# Binding an acidic surface and an exposed strand on tRNA-Val4

This site on the Bacillus protein listed as tRNA-Val4 poses a mixed chemical problem. Aspartates and glutamates surround an exposed strand, interspersed with tyrosines and small hydrophobic patches. A binder has to cover that surface while compensating polar groups for the water they lose.

Target sequence: MIDFIMEYSFECKRDHLGYLRVILPAELEYFSDFIEDIVSVDEADEYLKLIQDVLDGSSEEYEIQLNTTIAYIKEDQTVIEHLYTENENDRSSMETEKFKKLILDWRDKIPQRYKSDD

Starting minibinder, 71 residues: ETPEEEFYRVRRRIRRAAERRRAAGRYPYLRPDALPRNPDGTVKKLRRIRPKGGEPEYRFRLVPVPLEALQ

Folding the sequences together gives this model.
């Protein structure tokens, strides 16, 4: 699969139950699952620090396992594995710099995730 | 119970919840209603952070989720 170069048009929408969802192309859907499981600004900042350590070369790699996904964070690429899908392909990837940007964008949405969209 | 043992016990509950929701055609199975609540109403979520070649750090993140959002 050819890696996707995405311009960040970060988009969130609420589902019928009121949960704020991150909208990404289907090839990156597992990243939506990981991102949505980040539930506080402090948690996002912890992961941003770990990502920056990898980008700076201070750490070679981190694994972050959340409820349904594992992120394998390396300098060039981050891979998300979905633990409970039965799809033949249980992984997706993006550039780690773009993953950092995605978390920064989601961080800005966390305070309003249970509010109306006003 | 060690933090590692608790992590895998909660992971099994999440797996079962995800499987039940898929079997019923329901989404999202990422909702915290599949997890036990603490007495203060918060919901645990899993966290394991592991540097390459290092020891994993096991945690639960407490999430104060309003009941309306869970329904």
């Amino acid at each position: 699969m050819i890696d996707f170069i995405m311009e960040y048009s970060f988009e969130c929408k609420r589902d019928h139950l009121g949960y704020l969802r991150v909208i990404l192309p289907a090839e990156l859907e597992y990243f939506s699952d990981f991102i949505e499981d980040i539930v506080s600004v402090d948690e996002a900042d912890e992961y941003l620090k770990l990502i920056q350590d990898v980008l700076d070369g201070s750490s070679e790699e981190y694994e972050i396992q959340l409820n349904t996904t594992i992120a394998y964070i390396k300098e060039d690429q981050t891979v998300i594995e979905h633990l409970y899908t039965e799809n033949e392909n249980d992984r997706s990837s993006m550039e780690t710099e773009k993953f950092k940007k995605l978390i920064l964008d989601w961080r800005d949405k966390i305070p309003q995730r249970y509010k109306s969209d006003d | 119970e060690t933090p590692e043992e608790e992590f895998y016990r909660v992971r099994r509950r999440i797996r079962r919840a995800a499987e039940r929701r898929r079997a019923a055609g329901r989404y999202p199975y990422l909702r915290p209603d599949a997890l036990p609540r603490n007495p203060d109403g918060t919901v645990k979520k899993l966290r394991r952070i592991r540097p390459k070649g290092g020891e994993p750090e096991y945690r639960f993140r407490l999430v104060p989720v309003p009941l309306e959002a869970l329904q």

All structures and binding effects here are computed predictions, with nothing measured. Each round tests a binder mutation against the parent, meaning the best design so far, and the mutation is carried forward only where stated.

## The helix, the first strand and their loops

Round 1 changes leucine 30 to alanine, and predicted affinity holds steady. This loop leucine rests against target Asp33 and Thr68, whereas alanine only grazes Asn67 and Thr68. Binder Lys45 gains a salt bridge to target Asp37, which may offset the lost packing.

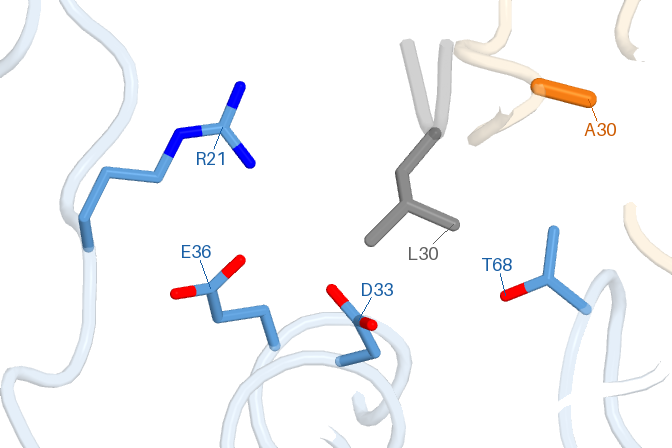
Leucine 30 to alanine, with the old side chain gray, the new one orange, and target Arg21, Asp33, Glu36 and Thr68 blue. Here and below, any dashes link polar atoms that lie close in one sampled model; the text goes by what most predictions agree on, which may be fewer bonds.

In round 2, arginine 15 to valine is predicted to diminish binding. The arginine reaches from the helix to lie against target Tyr84, and the variant cannot be placed reliably. Valine's shorter reach and poorer helix propensity are both plausible causes.

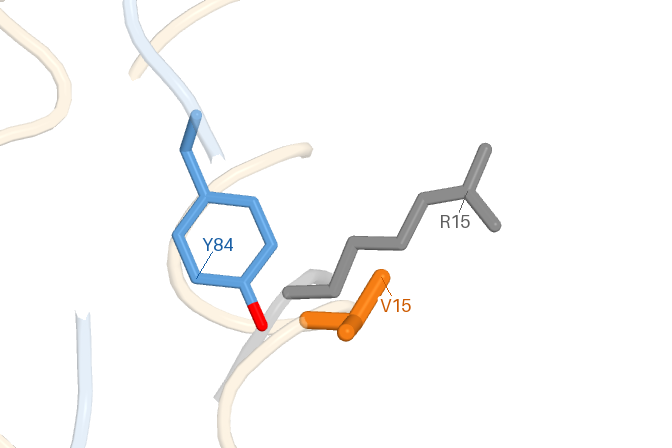
Arginine 15 to valine, beside target Tyr84.

Round 3, lysine 45 to leucine, leaves the modelled interaction about as strong. This first-strand lysine hydrogen-bonds to the backbone of target Asp37 and pairs with Glu43. Leucine gives up both but still touches target Val39 and adds Asn67, while binder Tyr29 and Pro32 pick up target Arg21 and Tyr19, respectively. The exchange appears roughly even.

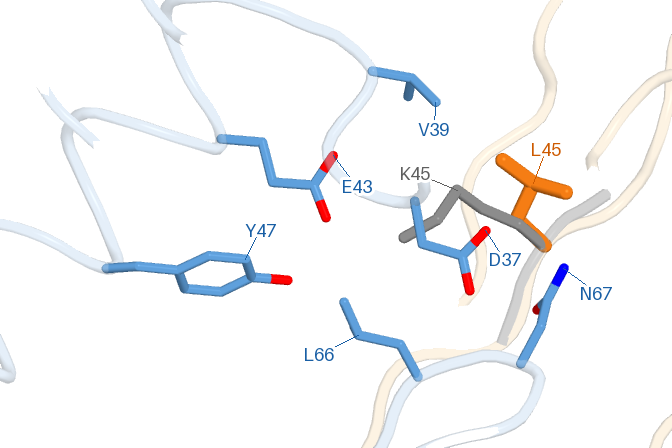
Lysine 45 to leucine, among target Asp37, Val39, Glu43 and Asn67.

Round 4 takes isoleucine 14 to tyrosine, with no real shift in predicted affinity. The ring keeps this helix position's contact with target Asn67 and extends to Tyr84. There seems to be room for a larger residue, though filling it brings no clear benefit.

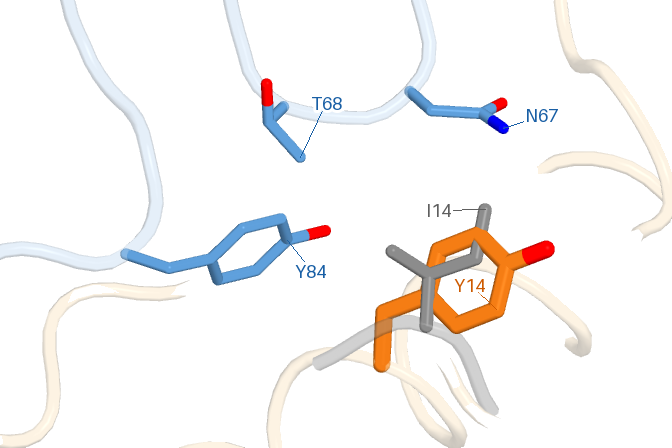
Isoleucine 14 to tyrosine, with target Asn67, Thr68 and Tyr84.

With arginine 48 to isoleucine in round 5, predicted affinity falls. In the parent, this strand residue pairs backbone to backbone with target Gln65, and its side chain also hydrogen-bonds to and lies along that glutamine. The variant's pose is uncertain, but isoleucine cannot make the side-chain bond, which may explain the loss.

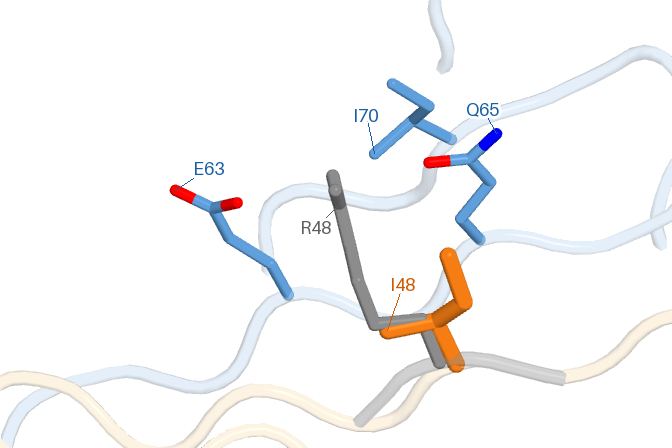
Arginine 48 to isoleucine, near target Glu63, Gln65 and Ile70.

Round 6 swaps phenylalanine 7 to serine, and the modelled interaction gets weaker. The phenyl ring projects from the helix onto the same target Gln65. No dependable complex emerges with serine, which is probably too small and polar to provide that cover.

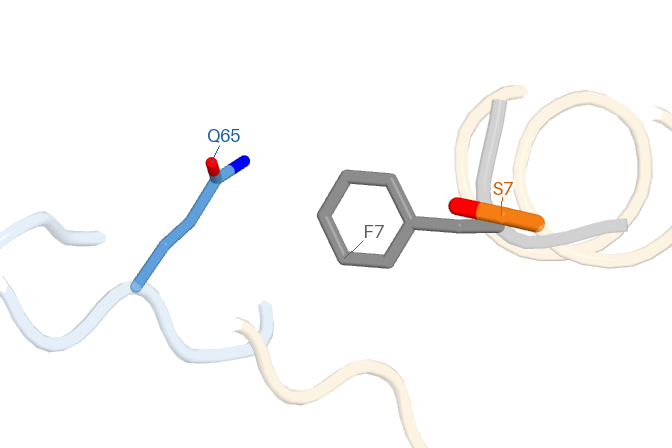
Phenylalanine 7 to serine, next to target Gln65.

In round 7, arginine 31 to tryptophan makes predicted affinity fall sharply. The loop arginine lies against target Tyr19, with Asp15 nearby. A rigid, neutral indole may fit here much less well than a flexible cation, although the variant gives no trustworthy pose to check.

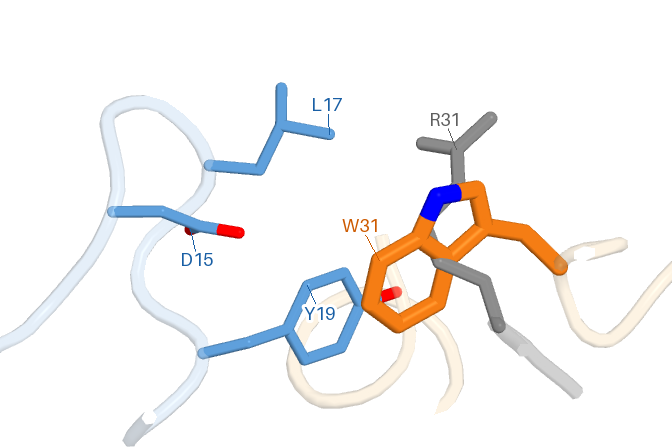
Arginine 31 to tryptophan, with the variant overlaid on the parent's pose by target Asp15, Leu17 and Tyr19.

Round 8, isoleucine 14 to lysine, is predicted to diminish binding greatly. Isoleucine contacts target Asn67, while the lysine variant has no well-defined placement. Since tyrosine is tolerated, size is an unlikely culprit, and the cost of partly burying a charge is a more plausible one.

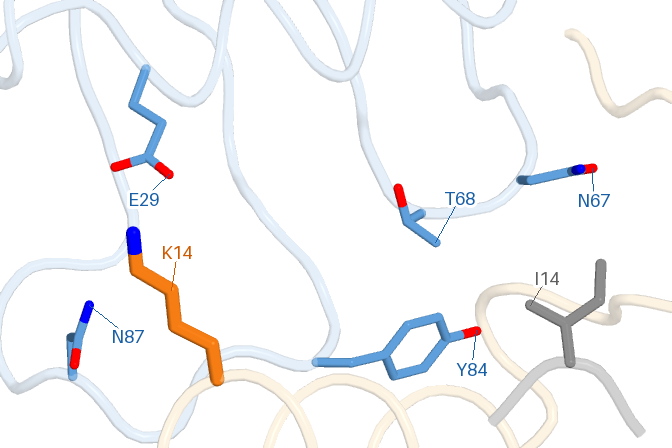
Isoleucine 14 to lysine, superimposed on the parent's pose with target Glu29, Asn67, Thr68 and Tyr84.

Changing lysine 52 to valine in round 9 weakens the modelled interaction. Just past the first strand, the lysine forms a salt bridge with target Glu60 and a backbone hydrogen bond with Glu61. The new geometry is unresolved, but removing a positive charge beside these glutamates is a likely cost.

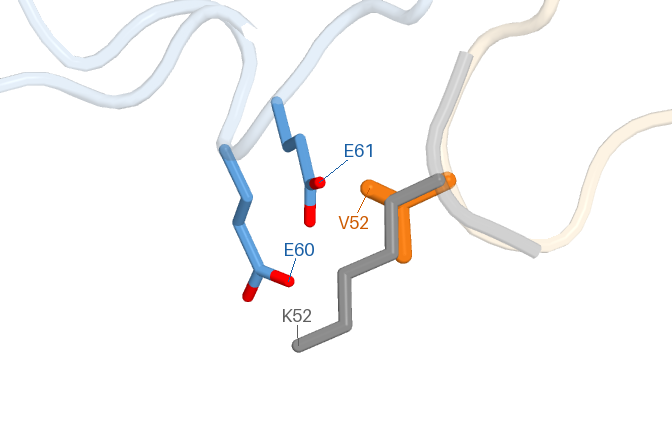
Lysine 52 to valine, alongside target Glu60 and Glu61.

Round 10 tries arginine 48 to tyrosine, and predicted affinity drops. As with isoleucine, the complex cannot be modelled with confidence. Both replacements generally suit strands, so the loss probably reflects arginine's particular hydrogen bonding to target Gln65, or its charge near Glu63.

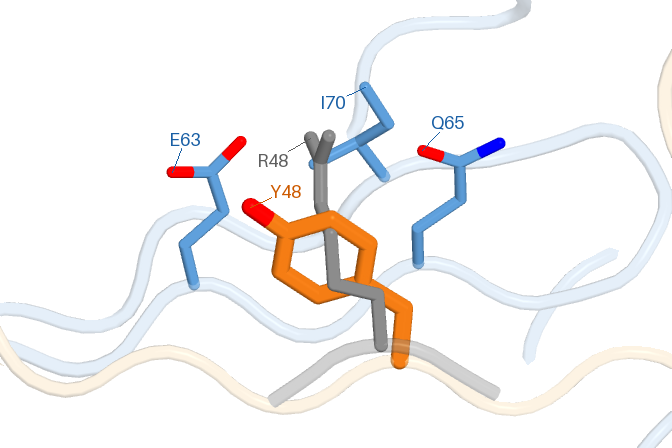
Arginine 48 to tyrosine, near target Glu63, Gln65 and Ile70.

## Across the two binder strands

Round 11 changes arginine 61 to glycine, and predicted affinity rises. This second-strand arginine touches target Val39 and forms salt bridges with Glu43 and Glu46, whereas glycine makes no lasting contact. Elsewhere, binder Tyr29, Pro32 and Arg47 gain contacts with target Arg21, Tyr19 and Glu43, respectively.

The lost salt bridges do not explain an improvement. One possibility is relief of crowding, because binder Lys45, Arg47 and Arg59 already serve the same glutamates. This variant becomes the parent.

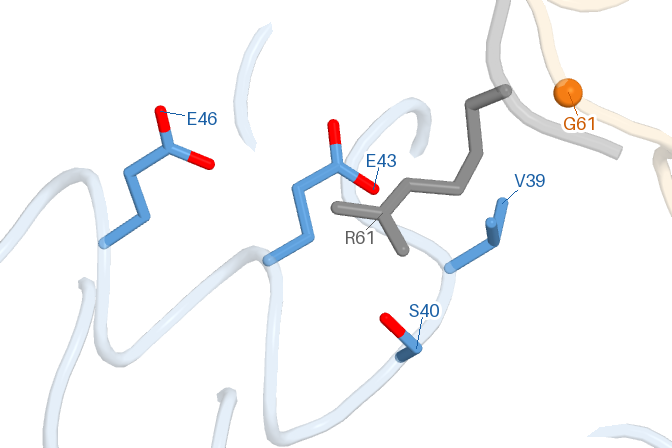
Arginine 61 to glycine, opposite target Val39, Ser40, Glu43 and Glu46.

In round 12, lysine 44 to proline is predicted to boost binding. Either residue hydrogen-bonds through its backbone to target Asn67, so proline may help by stiffening this end of the first strand. Contacts also shift: binder Arg31 replaces Tyr29 against target Arg21, binder Asp33 meets target Leu17 and Tyr19, and binder Arg47 leaves target Glu43. The proline is carried forward.

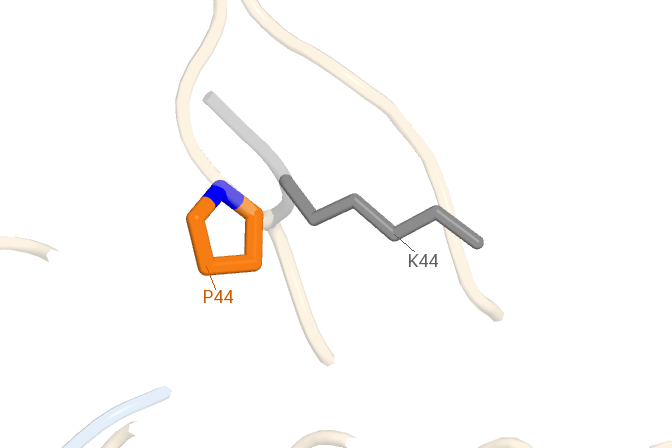
Lysine 44 to proline, with no target residue close enough to draw.

## The loops and the strands they flank

Round 13 takes proline 32 to leucine, and the modelled interaction is essentially unchanged. Proline sits against target Tyr19, while leucine only brushes residues such as Asp37 and Val39. Binder Asp33 gains a salt bridge to target Arg21, but binder Arg22 loses its hydrogen bond to the target Tyr84 backbone, so gains and losses may cancel.

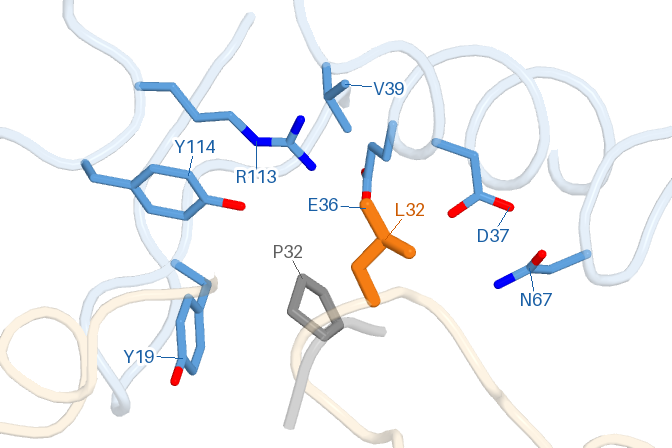
Proline 32 to leucine, with target Tyr19, Glu36, Asp37, Val39 and Asn67.

Leucine 67 to proline, in round 14, makes little difference to predicted affinity. Neither residue at this binder loop position holds a contact with the target, which fits the flat result despite some reshuffling around target Tyr19 and Tyr114.

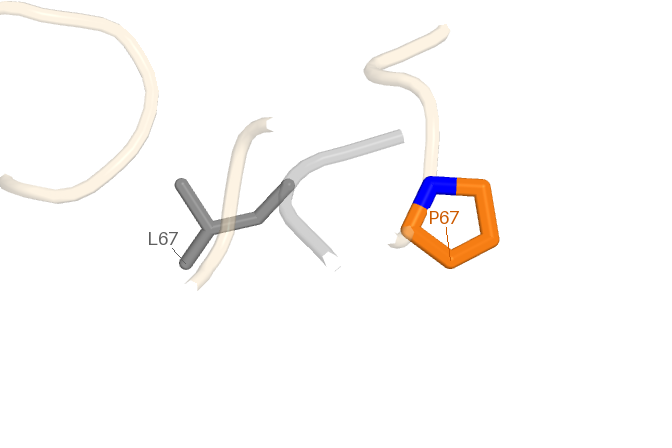
Leucine 67 to proline, with the parent overlaid on the new pose and no target residue within drawing range.

Round 15 mutates phenylalanine 60 to valine, and the modelled interaction gets stronger. Neither side chain on the second strand engages the target steadily, though binder Val63 takes over from Lys45 against target Val39. The contacts offer no clear explanation; valine's preference for strands may help the binder hold its shape. Val60 joins the parent.

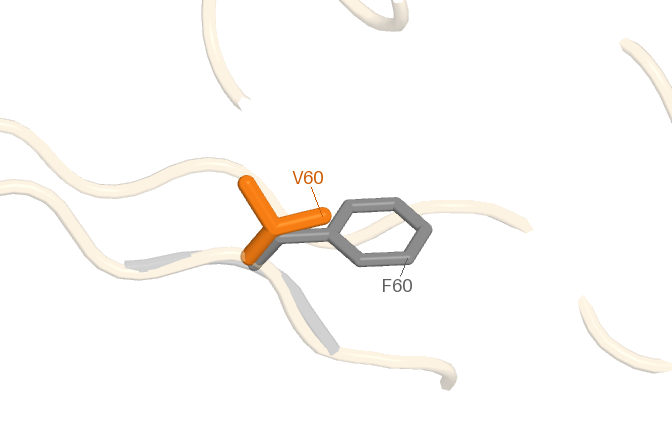
Phenylalanine 60 to valine, with no target residue near enough to show.

For arginine 47 to lysine in round 16, predicted affinity stays level. Lysine preserves the salt bridge from the first strand to target Glu46 and adds contact with Tyr47 and Leu66. Either cation seems adequate, and the parent keeps arginine.

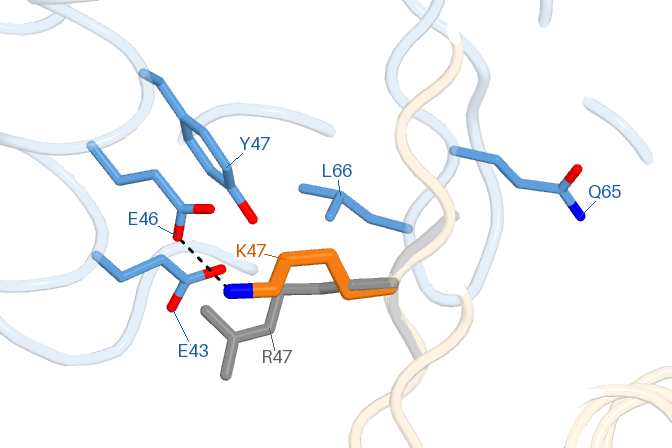
Arginine 47 to lysine, among target Glu43, Glu46, Tyr47 and Leu66.

Round 17, proline 51 to arginine, is predicted to leave binding much as it is. Both residues lean on target Tyr62 at the end of the first strand. The added charge forms no salt bridge, which may be why it earns nothing even on an acidic target.

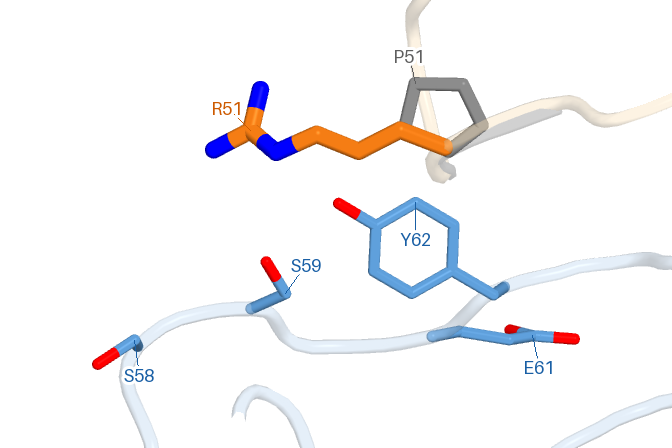
Proline 51 to arginine, by target Ser58, Ser59, Glu61 and Tyr62.

In round 18, alanine 69 to tyrosine leaves the modelled interaction at about the same strength. The loop alanine only skims target Leu17 and Tyr19, while tyrosine settles against Gly18, Tyr19 and Tyr114. Binder Val65 loses its own contact with target Tyr19, so the ring may partly be replacing existing packing.

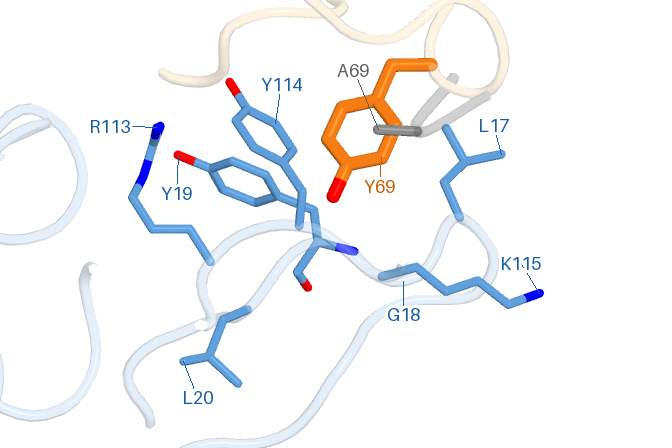
Alanine 69 to tyrosine, with target Leu17, Gly18, Tyr19 and Tyr114.

## The whole interface

The best design overall comes from round 15 and combines arginine 61 to glycine, lysine 44 to proline and phenylalanine 60 to valine. Its predicted binding is far stronger than the starting design's, and its interface is modelled with confidence.

Final sequence: ETPEEEFYRVRRRIRRAAERRRAAGRYPYLRPDALPRNPDGTVPKLRRIRPKGGEPEYRVGLVPVPLEALQ

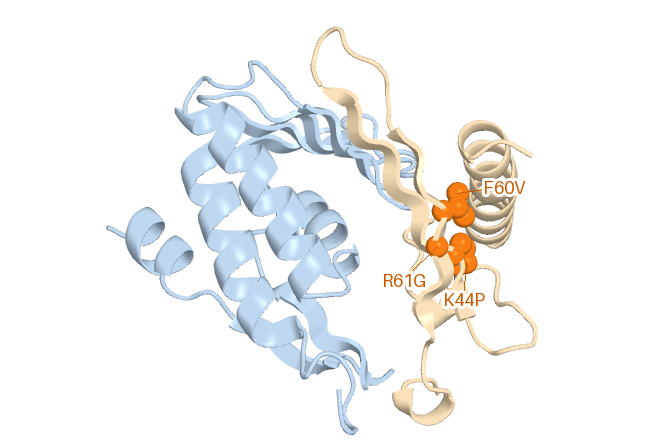
The final complex, with the target pale blue, the binder pale orange and side chains that differ from the start as orange spheres.

The predictions favor a binder whose residues 44 to 52 run along the target's exposed strand, making backbone hydrogen bonds to target Glu61, Glu63, Gln65 and Asn67. Positive charge is favored where it has a specific partner: binder Arg48 by target Glu63 and Gln65, Lys52 by target Glu60, Arg31 by target Asp15, and either cation at 47 by target Glu46. On the binder helix, the preferred side chains are a phenyl ring at 7, an uncharged, largely hydrophobic residue at 14, and a long arginine at 15 against target Tyr84.

The models also prefer binder Pro44, Val60 and Gly61, probably for indirect reasons, while positions 30, 32, 45, 51, 67 and 69 tolerate the replacements tried. They argue against lysine at 14, tryptophan at 31, shrinking 7 or 15, and neutral replacements at 48 or 52. Extra contacts or cations alone do not ensure higher predicted affinity, particularly around target Glu43 and Glu46, which already have partners.